Mutating a minibinder against a Micrococcales kinase

The binder covered a mixed surface on this Micrococcales kinase: an aromatic and aliphatic patch with an arginine alongside, a polar recess containing a lysine and serines, and a loop bearing histidine and proline. All structures and outcomes were computed, not measured, so any gain, loss or tie in binding was a computational prediction.

Target sequence, possibly one domain of the kinase: MSRDQVVLVCGVAGAGKSTLARELESDGYVLLSFDQTAWEAGHREHPVPPHVADEVHARLTGRLLSLVADGRDVVVDTSFWSRASRDRYRTVLAPTGVVPVVWFLDVARDVVLARLARRRGAGPDDVLVPPDLAERYLDGFERPTAEEGPVRVLTGG

Starting binder, 64 residues: LDPSLPRPVRRAARHLIAAIVYGQAASRSGGNSPLSMSEASEFIDYEARELLREIRRARRRGRR

The predicted pose of the binder on its target:
């Protein structure tokens, strides 16, 4: 089997999605990033309103379709936190006949919580995720399943 | 928050507020946030839907 043409990187915050996406980019994948696309469209603020999020996804999916038509391998780096967010990209790609594969970085809950609690840069302006907020974020994450579509589970080891 | 609101509604509202406040603070930290723009956006949307669910449940119980 040839390598996956379209990869959706999936995992909770702190699981290593951006690192994986950059590794795929170094292997010849074109990287499509939600945050970079939002930046290029002039959006700097957080939270991103729903109409802005829709605009960014429209740009991402338009670029994705063009790249697929050109025969390029693509990795998409957005949240993919919910099944609906993954299904959006499956629906967009369905007319092309390309089935995306979700690469799920499955990191243990306690490892993720420790990573979210770590200070970065040790500066006074660093923002840490409050523990109760981190717990709620992890509780709401919708794990991908083989029932929804092709999934490759990566455990880090 | 209004203390006359049912406790589940008040709790869900606090969760949503915390997610929004964190997202805004993380955005101002120069891009080193543990949550990306897309992750924070989806999380805030989730908390908003949970608040709406609790409001609907409270209305079905007949709470004034």
């Amino acid at each position: 089997m040839s390598r996956d043409q379209v990869v959706l990187v999936c995992g909770v915050a702190g699981a290593g999605k951006s690192t994986l996406a950059r590794e795929l980019e170094s292997d010849g994948y074109v990287l499509l990033s939600f945050d970079q696309t939002a930046w290029e469209a002039g959006h700097r603020e957080h939270p991103v309103p729903p109409h802005v999020a829709d605009e960014v996804h429209a740009r991402l999916t338009g670029r994705l379709l063009s790249l697929v038509a050109d025969g390029r391998d693509v990795v998409v780096d957005t949240s993919f936190w919910s099944r609906a967010s993954r299904d959006r990209y499956r629906t967009v790609l369905a007319p092309t006949g390309v089935v995306p594969v979700v690469w799920f970085l499955d990191v243990a809950r306690d490892v993720v919580l420790a990573r979210l609690a770590r200070r970065r840069g040790a500066g006074p302006d660093d923002v840490l995720v409050p523990p109760d907020l981190a717990e709620r974020y992890l509780d709401g994450f919708e794990r991908p399943t083989a029932e929804e579509g092709p999934v490759r589970v990566l455990t880090g080891g | 928050l209004d203390p006359s609101l049912p406790r589940p509604v008040r709790r869900a509202a606090r969760h949503l507020i915390a997610a929004i406040v964190y997202g805004q603070a993380a955005s101002r930290s120069g891009g080193n946030s543990p949550l990306s723009m897309s992750e924070a956006s989806e999380f805030i949307d989730y908390e908003a839907r949970e608040l709406l669910r609790e409001i609907r449940r409270a209305r079905r119980r007949g709470r004034r």

The binder made contact through two helices and their connecting loop. Each candidate was built from, and compared with, the best design so far, called the parent. Mutations always refer to the binder.

The first candidate combined G23->A and E39->D. In helix 1, G23 made a backbone hydrogen bond to target H46; in helix 2, E39 touched target A13 and S79 and formed a salt bridge with target K17. The pair was favored by the calculation and became the parent. A23 packed against target H46 and P47, while D39 kept the salt bridge and added a hydrogen bond to target S79. Alanine's helix preference or the shorter acid's fit could explain the gain.

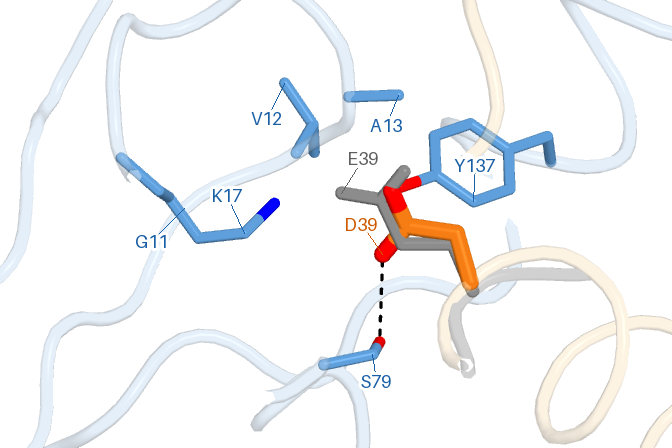
E39->D near target A13, K17 and S79, with the old side chain gray, the new one orange and target residues blue. The close-ups each come from a single predicted structure, whose polar contacts are dashed; a bond that most other predictions lack is treated as absent in the text.

Next came H15->D and F43->W. H15 hydrogen-bonded to target R136, and F43 lay against target W81, L133, R136 and Y137. This candidate underperformed in silico. D15 formed a salt bridge with the arginine, but W43 lost target W81 and R136, and the binder's connecting loop lost contacts too. The larger ring may have fitted the patch poorly.

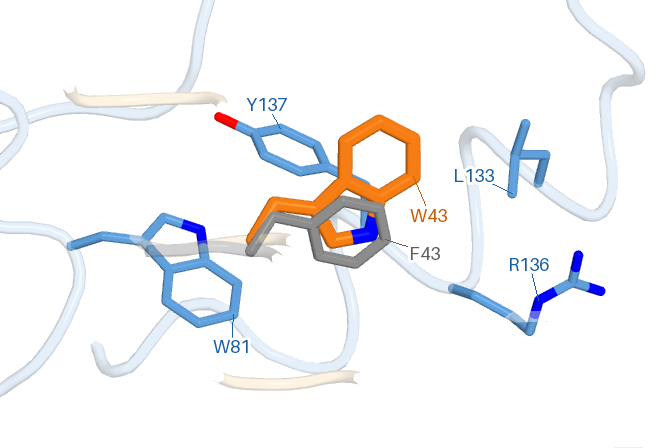
F43->W beside target W81, L133, R136 and Y137.

S41->W and E47->F put aromatic rings on helix 2, where S41 grazed target V48 and A53 and E47 paired with target R136. Predicted binding was far weaker. No reliable bound arrangement emerged, so crowding and the loss of a charge pair were only possible causes.

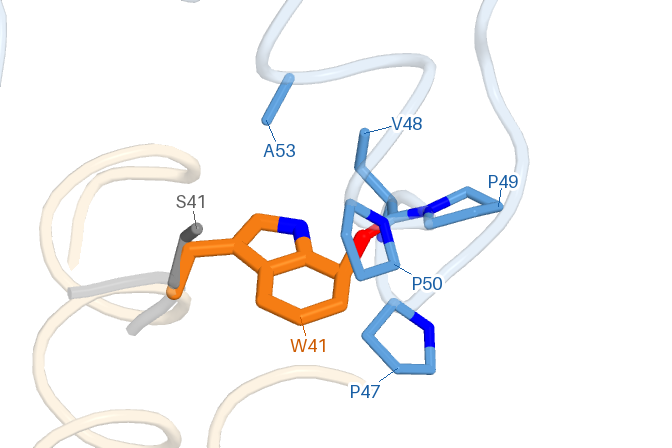
S41->W near target P47, V48 and A53.

A18->I replaced a residue just reaching target L133, and D39->P removed the acid engaging target K17 and S79. The calculation disfavored the pair and could not place the binder with confidence. Proline cannot form the salt bridge and may have strained the helix, though the branched isoleucine could also have contributed.

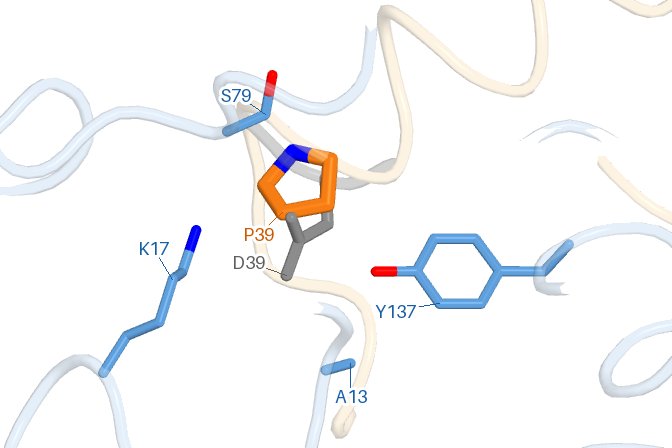
D39->P near target A13, K17, S79 and Y137.

H15->E, F43->L and E47->L changed three residues that all contacted target R136. The candidate was expected to bind about as well as the parent, which stayed. L43 retained target W81, L133 and Y137, L47 made only glancing contact, and E15 now paired with the arginine. An acid on helix 1 may have compensated for the one removed from helix 2.

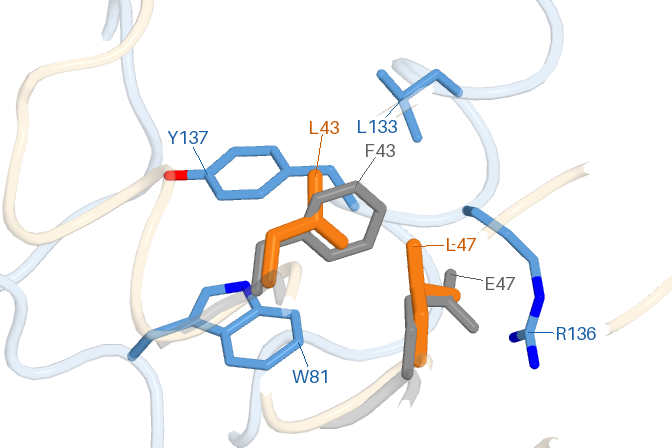
F43->L and E47->L beside target W81, L133, R136 and Y137.

Q24->S was tried with M37->K. Q24 brushed target H46 and P47, while M37 rested on target F34, D35, H46, V48 and their neighbors. The calculation was indifferent, and neither was kept. S24 remained peripheral; K37 preserved much of the packing and hydrogen-bonded to the backbone of target H43 and E45. Lysine's long aliphatic stem probably stood in for methionine.

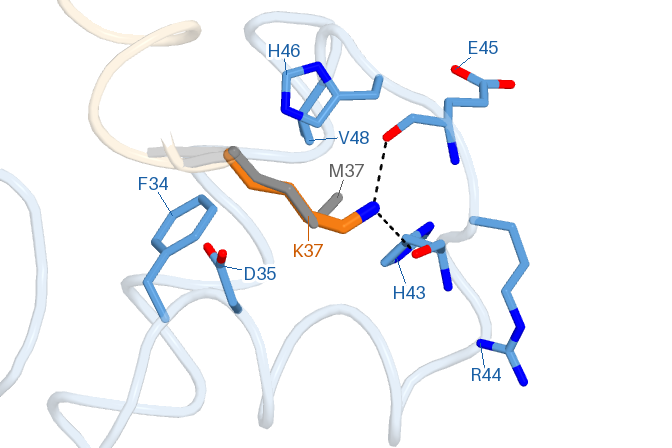
M37->K among target F34, D35, H43, E45, H46 and V48.

Y22->K and E47->Q followed. Y22 spread across target V127 through P130 and L133, and E47 supplied the salt bridge to target R136. This was expected to be a much weaker binder, and its position on the target was unresolved. Putting a charge against a nonpolar stretch while neutralizing the arginine's partner plausibly undermined both sites.

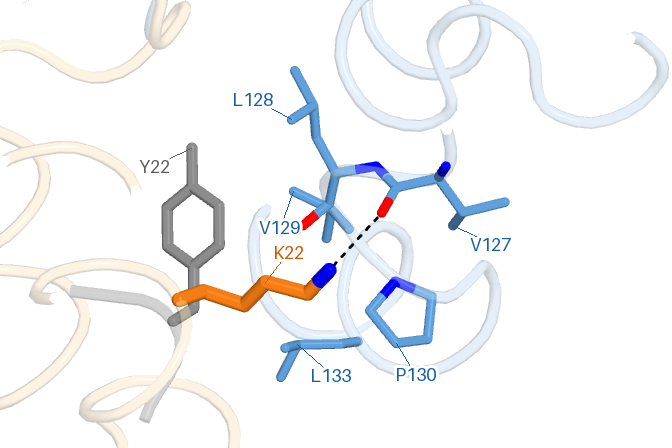
Y22->K beside target V127, V129, P130 and L133.

A19->Y and D39->Y replaced an alanine skimming target L133 and the aspartate next to target K17 and S79. The result was strongly disfavored by the calculation, with no dependable model of the complex. Either ring may have needed more room than was available, and tyrosine could not supply the acid's charge.

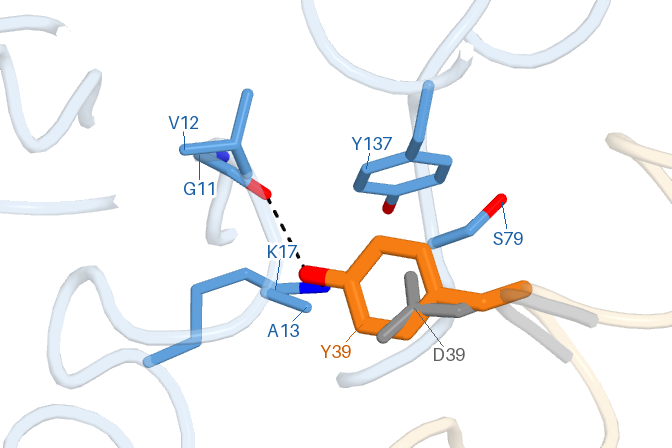
D39->Y near target A13, K17, S79 and Y137.

I20->R and E50->A altered residues with only faint contacts, to target P47 and R136 respectively. Predicted binding hardly moved, so the parent remained. R20 packed on the proline and A50 had no lasting contact, suggesting that both positions lay at a forgiving edge.

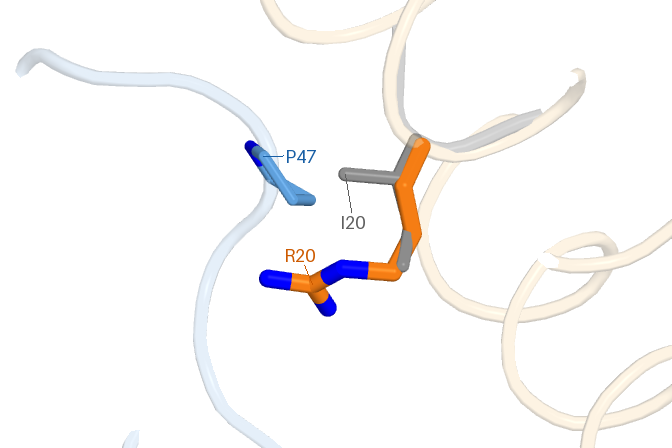
I20->R beside target P47.

A40->L was paired with Y46->W. A40 grazed target H46, while Y46 lay on target W81 and G140. The candidate was predicted to bind far more tightly and became the parent. L40 still made little contact, but W46 added target R136 to the tyrosine's partners, and binder Y22 gained a hydrogen bond to the backbone of target V127. The broad indole probably covered the patch better, although the two mutations were never separated.

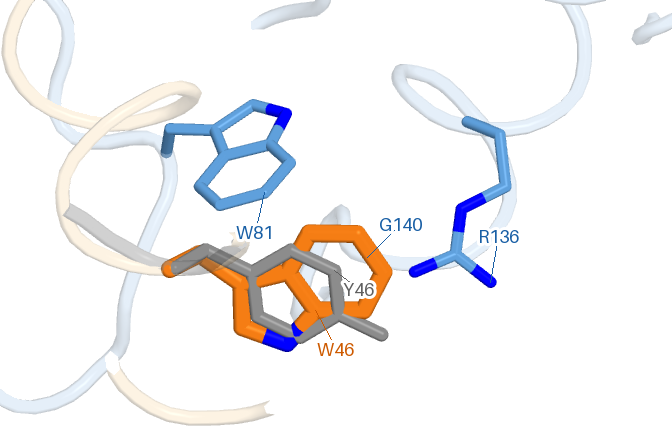
Y46->W against target W81, R136 and G140.

A23->V, S27->H and M37->Y enlarged three residues touching target H46, with A23 also on target P47 and M37 on target F34, D35 and V48. The trio underperformed the new parent in silico. All three kept their partners and Y37 added some, but binder Y22 lost target L128 and binder E42 lost a hydrogen bond to target S82. The added bulk may have shifted the binder.

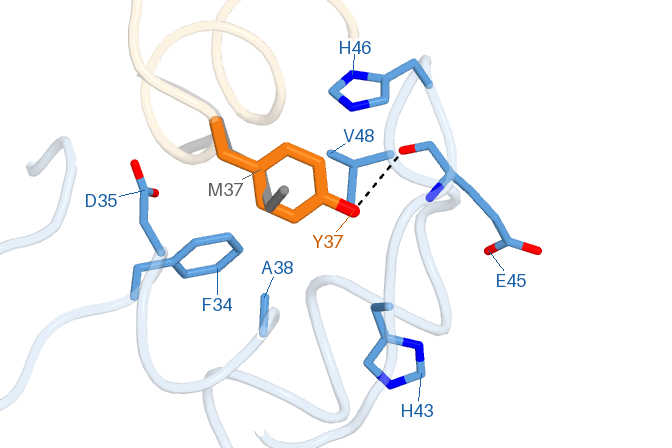
M37->Y among target F34, D35, A38, E45, H46 and V48.

F43->L returned with E47->Q, altering the ring on the target's W81 patch and the acid paired with target R136. This time the calculation predicted weaker binding. L43 missed the arginine and Q47 scarcely reached it. Unlike the earlier leucine candidate, this one had no replacement acid at binder position 15, which may explain the difference, though the parent and the residue at 47 also differed.

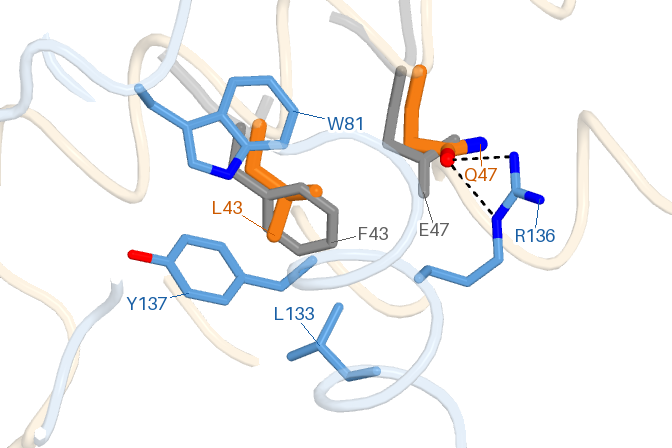
F43->L and E47->Q beside target W81, L133, R136 and Y137.

S36->F changed a loop residue in light contact with target D35, and E47->D shortened the partner of target R136. The pair was heavily disfavored by the calculation. D47 kept the salt bridge, while F36 packed on target A13 and K17 and binder L35 lost target A13. The ring may have intruded on the polar recess, but the shorter acid could have shared the blame.

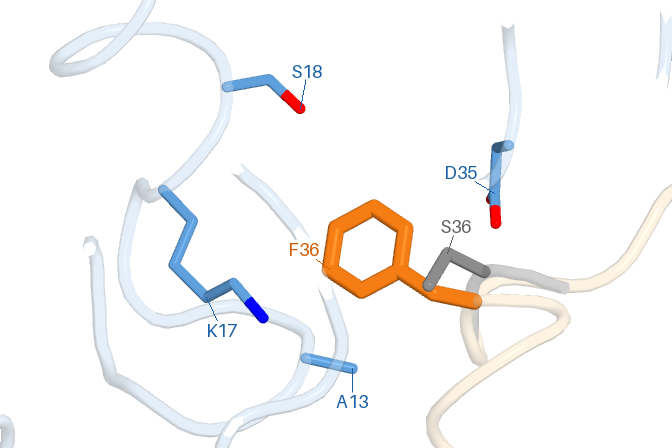
S36->F near target A13, K17 and D35.

H15->R and S27->Q replaced the histidine hydrogen-bonded to target R136 and the serine against target H46. They made no clear difference in silico and were dropped. Both retained their packing, even though R15 brought a positive charge close to the target arginine. Solvent exposure may have softened the repulsion.

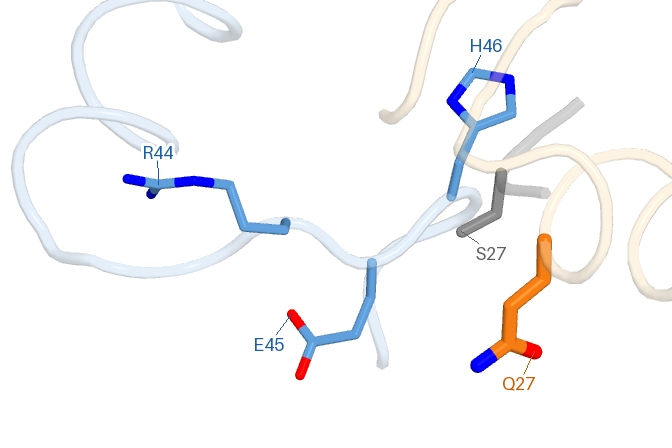
S27->Q near target R44, E45 and H46.

P34->L and E47->M removed a loop proline resting on target L116 and V129 and the salt bridge to target R136. A much weaker binder was predicted. L34 retained only target L116, M47 barely met the arginine, and binder Y22 lost target P130 and its hydrogen bond to target V127. A looser loop and the missing charge pair could both have mattered.

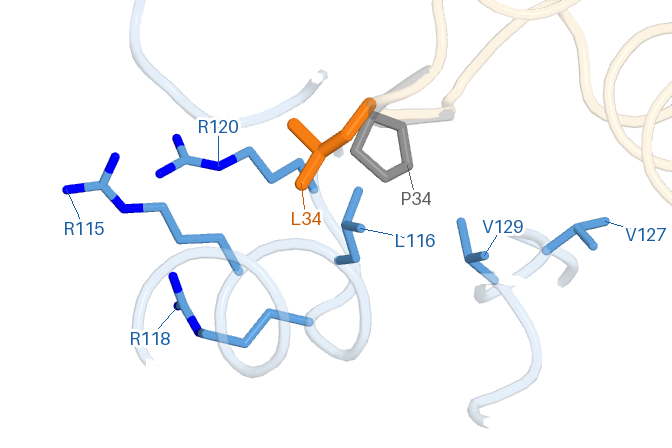
P34->L near target L116, V127 and V129.

S29->N and N32->E came next. S29 skimmed target D125 and V127, and N32 shared a main-chain hydrogen bond with target V127. The candidate tied with the parent in silico and was set aside. N29 packed on the valine while E32 lost the hydrogen bond; other contacts shifted away from binder Y22 and toward target H46. The gains and losses apparently balanced.

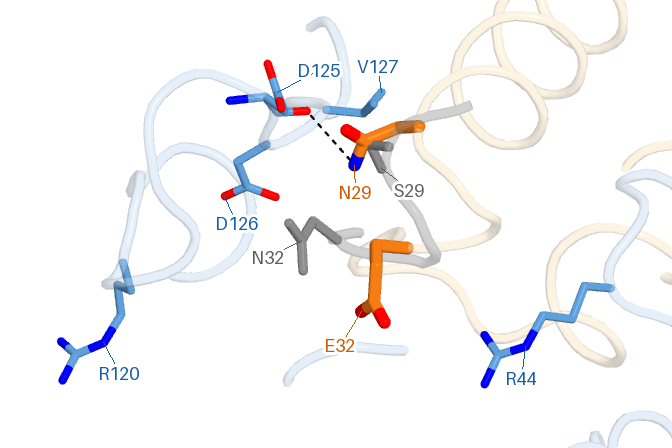
S29->N and N32->E near target R120, D125, D126 and V127.

A19->Y, A23->F and F43->M changed an alanine near target L133, another against target H46 and P47, and the ring on the target's W81 patch. This combination was predicted to bind far more weakly. Y19 gained packing and hydrogen bonds around target L133, but F23 lost target H46, M43 lost target L133, and binder D39 parted from target K17. The new rings on helix 1 may have displaced existing contacts.

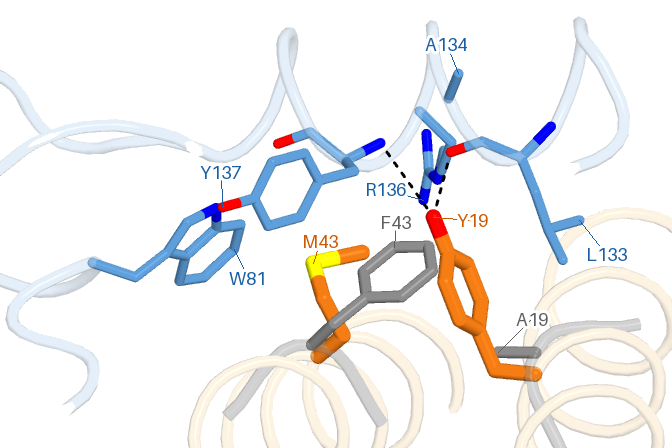
F43->M and A19->Y near target W81, L133, R136 and Y137.

S38->D, E42->V and F43->W all fell on helix 2. S38 contacted target F34, D35, T78 and S79; E42 hydrogen-bonded to target F80, S82 and S85; F43 covered the target's W81 patch. The calculation disfavored them. D38 lost target D35 and T78, V42 only packed on target W81, and W43 again missed target R136. Losing the glutamate's hydrogen bonds was a likely cost, though not an isolated one.

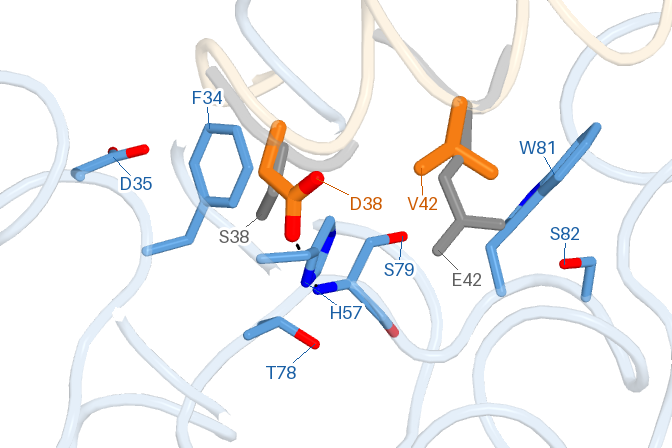
S38->D and E42->V near target F34, D35, S79, W81 and S82.

S41->P was combined with R63->G and R64->S. S41 grazed target V48 and A53, and the terminal arginines had no persistent contacts. The candidate outperformed the parent in silico and replaced it. P41 only brushed target P47 and the tail stayed free. Binder L35 gained target L116 and V129, and binder S27 hydrogen-bonded to the backbone of target H46, but binder Y22 lost contacts. These shifts did not clearly explain the gain.

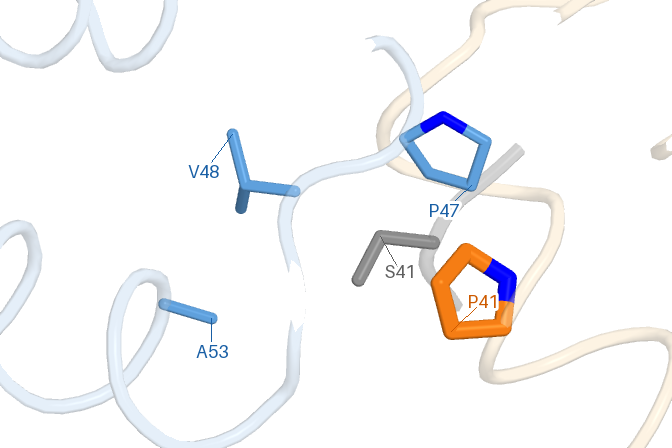
S41->P near target P47, V48 and A53.

That candidate was the overall best, carrying G23->A, E39->D, A40->L, S41->P, Y46->W, R63->G and R64->S. It had a confidently modelled interface and was expected to be a much stronger binder than the start.

Final binder: LDPSLPRPVRRAARHLIAAIVYAQAASRSGGNSPLSMSDLPEFIDWEARELLREIRRARRRGGS

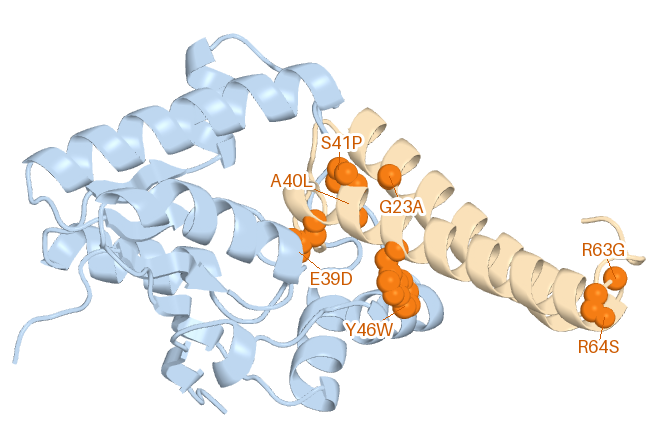
The final complex, with the target pale blue, the binder pale orange and side chains that differ from the start as orange spheres.

On this target, the predictions favored aromatic coverage of W81, L133, R136 and Y137, supplied by binder F43 and W46, with binder Y22 and the loop's P34 and L35 on the nonpolar surface around target V129. They also favored an acid beside target R136, normally binder E47, although an acid at binder position 15 may substitute. Binder D39 and E42 provided hydrogen bonds around target S79, S82 and Y137; the salt bridge to target K17 was absent from the final model.

The calculation disfavored candidates with extra bulk at binder positions 18, 19, 23 or 36, tryptophan at 41 or 43, lysine at 22, or no acid at 39 or 42. Because mutations always came in groups, these are warnings about combinations more than verdicts on single residues. Binder positions 20, 24, 29 and 50 appeared more tolerant.